The target was a protein from Gemmiger formicilis belonging to the G3E family of GTPases, possibly a single domain of it. The site lay on a group of strands and their adjoining residues, where hydrophobic side chains mingled with charged ones.

Target sequence: MFTSWGHETAHKYSHDELESILTTLDSGEYGAVLRAKGIVDGGDTWYEFDMVPGEHEIRTCGPDVTGKVCVIGSQLKEHEVEELFHA

The binder was an antibody Fv, with this starting sequence: VH: QVQLQQSGAEVKKPGESLKISCKGSGYSFELYWLGWVRQMPGKGLEWMGIILPFIDDIRYSPSFQGQVTISADKSISTAYMQWSSLKASDTAMYYCARFRFGTSDDEDEDEDGRIDIWGQGTMVTVSS VL: DIQMTQSPSTLSASVGDRVTITCRASQSISYNLAWYQQKPGKAPKLLIYQASRLASGVPSRFSGSESGTEFTLTISSLQPDDFATYYCQQLYDLPVTFGQGTKLEIK

In silico complex, binder last:
């Protein structure tokens, strides 16, 4: 079953929080994640992240109007993914 | 209000190139899946592919893979479909459509793959 | 790929009739099915999603149901505005697939 979850978010994410979220997504606990991407407010800076199965990257970036997160996968537990991101 | 506005009708000859457009307004364009649906004269609906502009993720129908290019320009909230070389068999109505895969912006509805907004269609006629 | 087999291809009926259109999925899709109405020269319009939920503004004479892999659109009492072509769409997976359509004509 193809599933996708996308959300604007005002939540501020630390680098450690993003590492934990992406590692949890990659575990398969919330469904098979094929890709995740976001541009989010980190407080002192902004972060851009990308994830595919088995690898992810978090980079600093310039600010945007609002934070945005997207997760694409198969049989995603979308409600639980939303909670994981605090969205 | 949420709208998808498509470019105007096209009359072309075989072998010519074509790029048609679909402009979204009234919603967060880059966060929704936008797809293209073909309807040949007197025939049913055929899904061609979808794009999620935020991450530039593009999924093609196996029937159309390699035959068209789907793209988007987030800065002007516009999606495109293009042919490098049209065939007479490309004569059809082409709809763009917003698919409701996974967004939390609509608190009153479940998210699924339904199409909730359609463009008005772009008629493409290819004849010699 | 999930194939949707829609029947009948054409249906003739009179105002006031009860009509039933079916779609069969080639595999289990649970309740993940939508119905669309299309009138000549117009884009399709969403009628029903998740097998049985009416879209906003759709008259209550339209209903949907499921049994296994078989899905049914029912119009309880046909009105003149209901003569159109109807399509089902599975909502479960990619590639997105539609039934081949049912043209509902005035008898």

Each chain is numbered sequentially. Binder residues carry VH or VL, and unlabelled residues belong to the target. All structures and binding effects here were computed, not observed.

The first variant was VH F54->Y + VL Y92->R. VH F54 lay against K37 to I39 and K68 to C70, while VL Y92 touched M1 and paired its backbone with F2. With this variant, the binder was predicted to bind more loosely. VH Y54 hydrogen-bonded to the I39 backbone but left V69, and the backbone bonds from VL 92 to F2 and VH G102 to S4 disappeared. The new bond may not have repaid these losses.

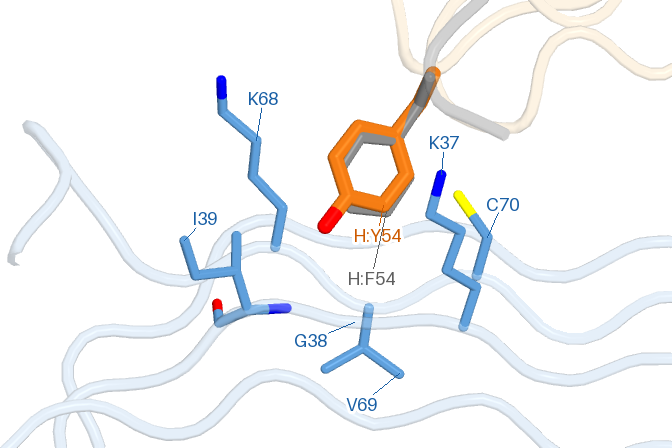
VH F54->Y beside K37 to I39 and K68 to C70, with the old side chain gray, the new one orange and target residues blue. Only one of the repeated predictions is pictured each time, with dashes for its possible hydrogen bonds; only those that persist from model to model count as bonds in the text.

In VH S104->T + VL L94->A, the serine had grazed G6 and H7, and the leucine had rested on F2. Computed binding was about steady. VH T104 remained peripheral and VL A94 left F2, but VH R59 moved against F2, perhaps compensating.

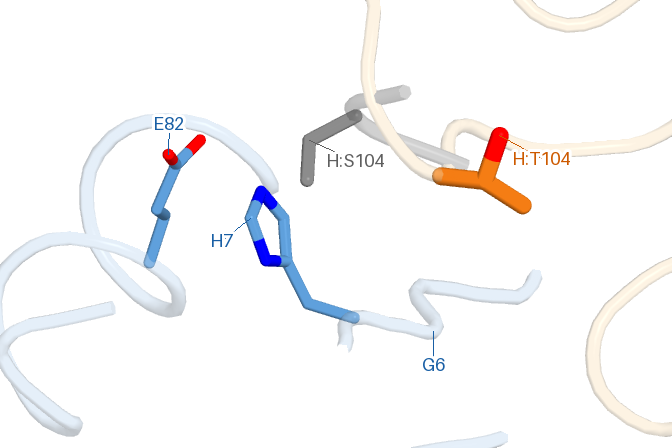
VH S104->T with G6, H7 and E82.

VH F54->H + VH D57->G replaced the ring lying across K37 to I39 and an aspartate touching I72. Predicted binding was greatly diminished. No reliable pose emerged, so contacts could not explain the result, though a polar ring and a flexible glycine might both have unsettled CDR-H2.

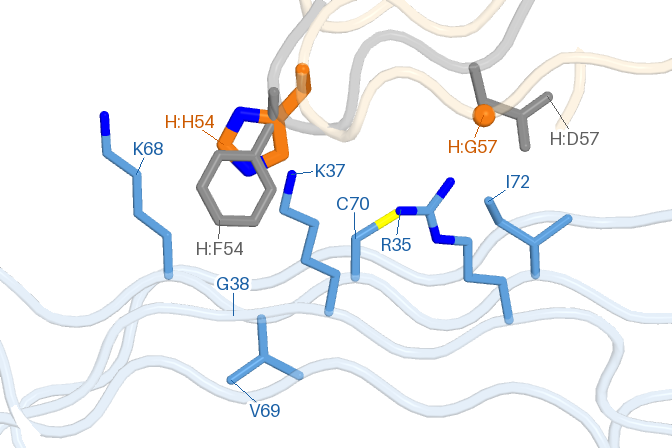
VH F54->H + VH D57->G with R35, K37, C70 and I72.

VL N32->I + VL V96->L altered an asparagine that only brushed M1 and a valine without lasting target contact. The modelled binder now bound much more tightly, and this became the running best. VL I32 and VH T103 both settled against M1, although hydrogen bonds to F2 and S4 were lost. Isoleucine plausibly suited the nonpolar methionine, but VL L96, still away from the target, could have helped indirectly.

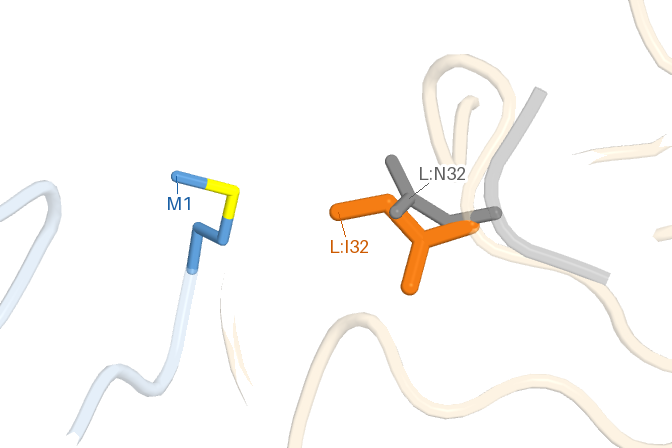
VL N32->I with M1.

In VH T103->S + VH E111->P + VL I32->N, the threonine and isoleucine had flanked M1, and the glutamate had sat near the like-charged E78. Expected binding was far lower. Both contacts with M1 faded, which probably outweighed the relief of repulsion and new backbone bonds from VH G102 to S4 and G6. Proline may also have constrained the loop.

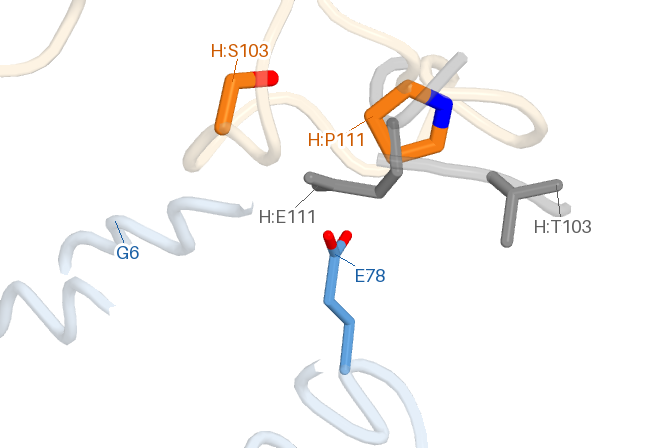
VH T103->S + VH E111->P with G6 and E78, the old binder laid onto the new pose.

VH W33->Q + VH F101->I replaced two aromatics. The tryptophan had touched F2, S4 and I72 and hydrogen-bonded to S4, while the phenylalanine had met F2 and T3. Predicted binding was diminished. VH Q33 scarcely reached those partners, and VH I101 kept only F2, suggesting that smaller side chains covered this surface poorly.

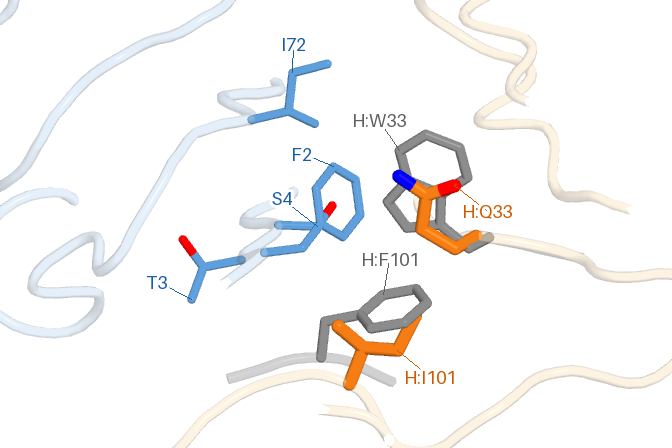
VH W33->Q + VH F101->I with F2, T3, S4 and I72.

Next came VH I55->M + VH E109->G. The isoleucine had contacted R35, K37, C70 and I72, whereas the glutamate had no stable partner on the target. The binder was predicted to bind more tightly, making this the running best. VH M55 kept those contacts, added A36 and bonded through its backbone to R35, while VH D57 formed a salt bridge with R35. The longer, unbranched side chain may have fitted the strands better, though the glycine could also have contributed.

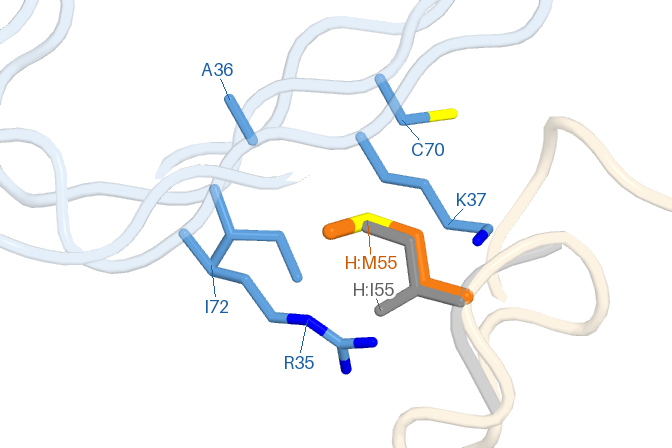
VH I55->M with R35, A36, K37, C70 and I72.

VH D105->E + VH R114->Y changed two residues that had no persistent hold on the target. Modelled binding was about steady. Neither replacement engaged the target, and contacts gained and lost elsewhere apparently balanced.

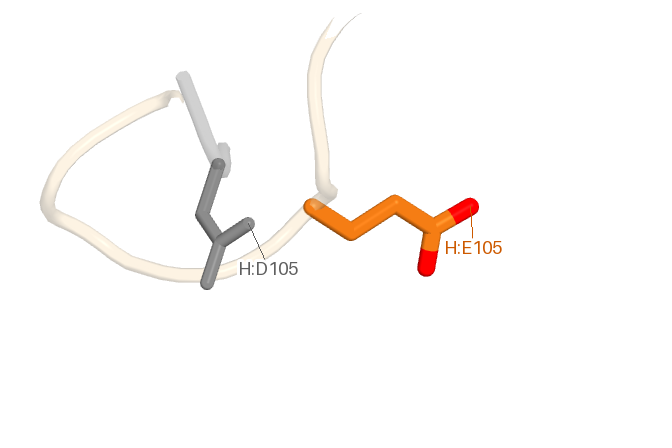
VH D105->E, with no target residue close enough to draw.

In VH L31->M + VL I32->Y, the leucine had touched H7, E8 and K68, and the isoleucine M1. Predicted binding was essentially preserved, so the running best stood. VH M31 also reached G6 and C70, and VL Y32 still covered M1. Both positions seemed to accept another sizeable, largely nonpolar side chain, but extra contact brought no clear gain.

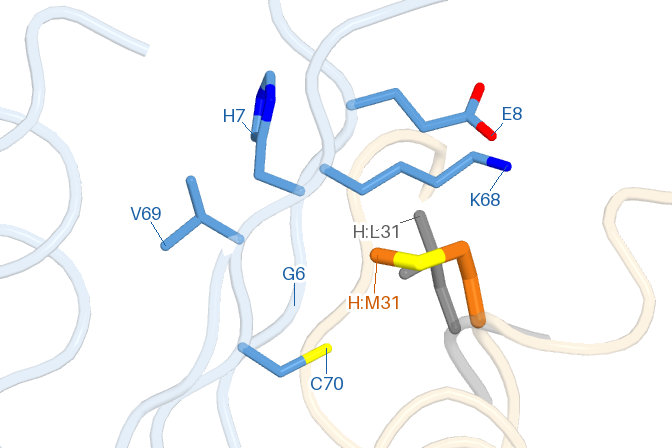
VH L31->M with G6, H7, E8, K68 and C70.

VH R59->D + VH G102->T changed an arginine skimming F2 and I72 and a glycine lightly touching M1, T3 and E78. The modelled binder bound far more loosely. VH D59 lost touch with the target. VH T102 met S4, W5 and E78 and bonded to the S4 backbone, while VH W33 lost its packing against S4. Crowding or the charge reversal might have been responsible, but the contacts did not explain so large a drop.

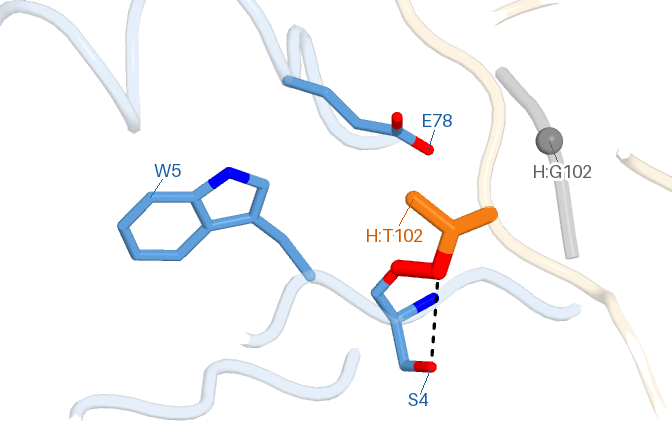
VH G102->T with S4, W5 and E78.

In VH M55->I + VH T103->S + VH D106->S, the methionine had spanned R35 to K37, C70 and I72. The threonine had brushed M1, T3, L76 and E78, and the aspartate had hydrogen-bonded to H79. Computed binding was much lower. VH I55 lost A36, VH S103 only grazed G6, and VH S106 released H79. Weakening CDR-H2 and CDR-H3 together was the likely cost.

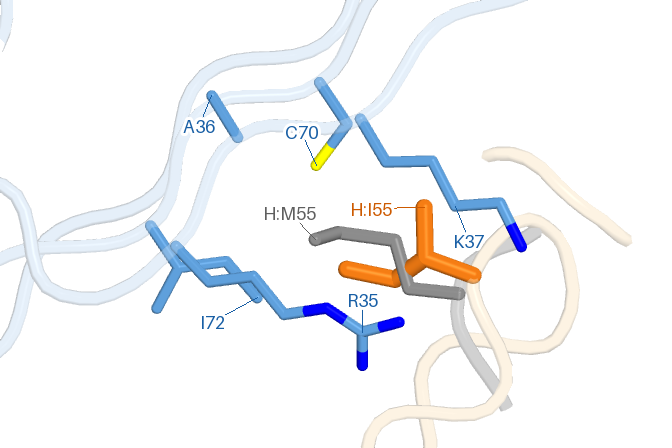
VH M55->I with R35, A36, K37, C70 and I72.

VH S104->A + VH D110->E + VL L94->F changed two residues without consistent target contact and the leucine on F2. Predicted binding was enhanced, and the variant became the running best. VH A104 lay against Q75 and paired its backbone with L76, VL F94 stayed on F2, and VH E110 remained unengaged. A better seated CDR-H3 or aromatic packing on F2 may have outweighed the loss of the R35 salt bridge and some contact with I72.

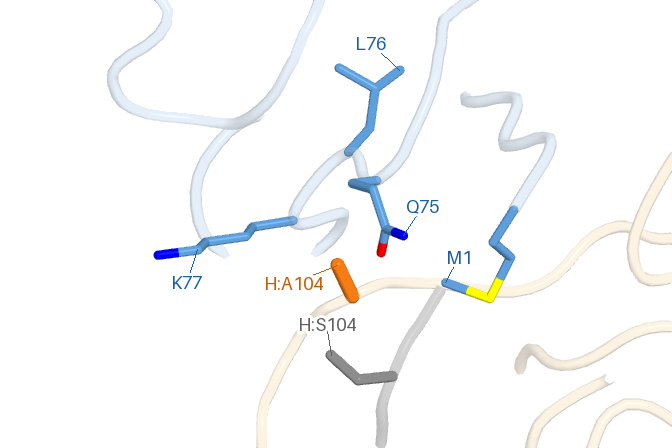
VH S104->A with M1, Q75, L76 and K77.

In VH R59->V + VL I32->T, the arginine had been at the fringe of F2 and I72, and the isoleucine on M1. The binder was expected to bind more loosely. VH V59 made no lasting contact, while VL T32 still touched M1 and other residues regained I72. Threonine may have offered M1 a poorer nonpolar surface, or the arginine mattered more than its light contacts implied.

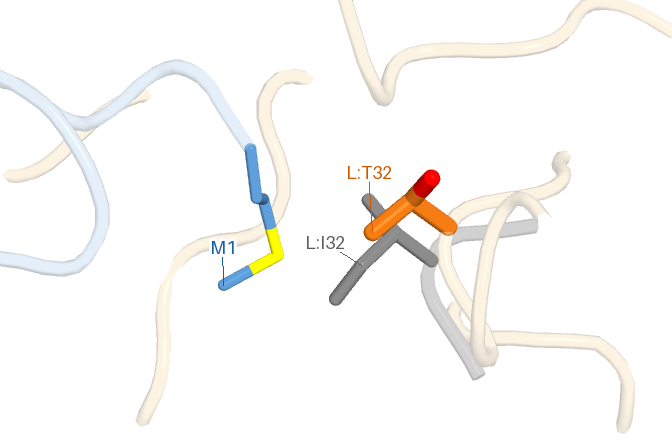
VL I32->T with M1.

VH F54->H + VH T103->K replaced the ring on K37 to I39, K68 and C70, and a threonine now bonded to the backbones of L76 and E78. Modelled binding was lower. VH H54 hydrogen-bonded to the K37 backbone but lost G38 and I39, and VH K103 hardly reached E78. Opposite charge was apparently no substitute for well-placed hydrogen bonds, and the smaller ring covered less surface.

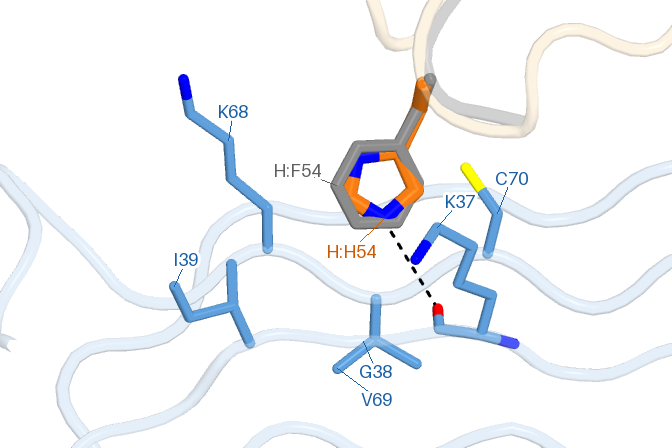
VH F54->H with K37 to I39 and K68 to C70.

In VH F101->Y + VH A104->S + VH E111->S, the phenylalanine had touched F2 and S4, the alanine had held Q75 and L76, and the glutamate had neighboured E78. Predicted binding was diminished. VH Y101 kept its partners and VH S111 hydrogen-bonded to E78, but VH S104 slipped toward G6 and H7. Losing the hold on Q75 and L76 was a plausible cause.

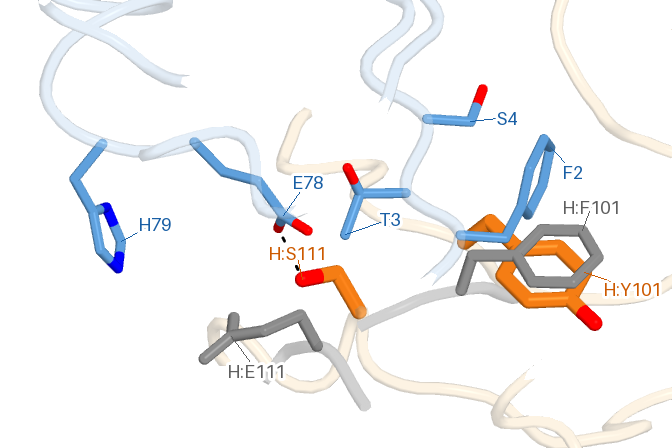
VH F101->Y + VH E111->S with F2, T3, S4, E78 and H79.

The best design overall carried VH I55->M + VH S104->A + VH E109->G + VH D110->E and VL N32->I + VL L94->F + VL V96->L. It had a confidently modelled interface and was predicted to bind far better than the start.

Final sequence: VH: QVQLQQSGAEVKKPGESLKISCKGSGYSFELYWLGWVRQMPGKGLEWMGIILPFMDDIRYSPSFQGQVTISADKSISTAYMQWSSLKASDTAMYYCARFRFGTADDEDGEEDGRIDIWGQGTMVTVSS VL: DIQMTQSPSTLSASVGDRVTITCRASQSISYILAWYQQKPGKAPKLLIYQASRLASGVPSRFSGSESGTEFTLTISSLQPDDFATYYCQQLYDFPLTFGQGTKLEIK

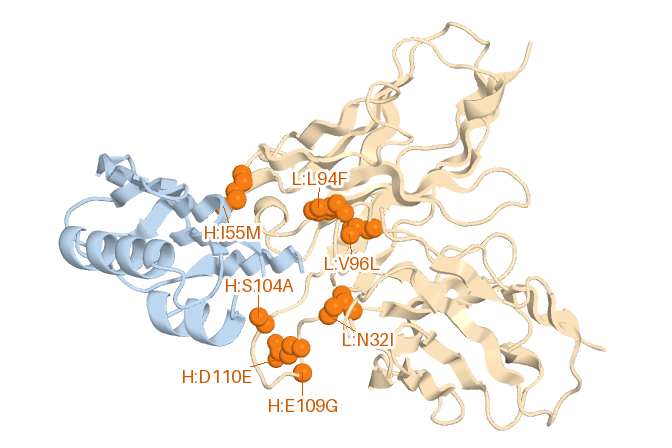
The whole final complex, with the target pale blue, the binder pale orange and side chains differing from the start as orange spheres.

Since mutations always came in groups, each position's contribution remained an inference. The predictions favored nonpolar cover for M1 from isoleucine or tyrosine at VL 32, and aromatics around F2 at VH 33, VH 101, VL 92 and VL 94. Across R35 to I39 and K68 to I72, they favored phenylalanine at VH 54 and methionine at VH 55, with VH E30 forming a salt bridge to K68. In CDR-H3, they favored VH G102, with VH T103, VH A104 and VH D105 bonding to the target backbone between L76 and H79.

The changes to avoid, as far as the predictions showed, were smaller replacements for the central aromatics, a polar ring at VH 54, small polar residues at VL 32, and loss of VH R59 or VH T103. An added hydrogen bond or a relieved repulsion did not rescue variants that gave up established packing.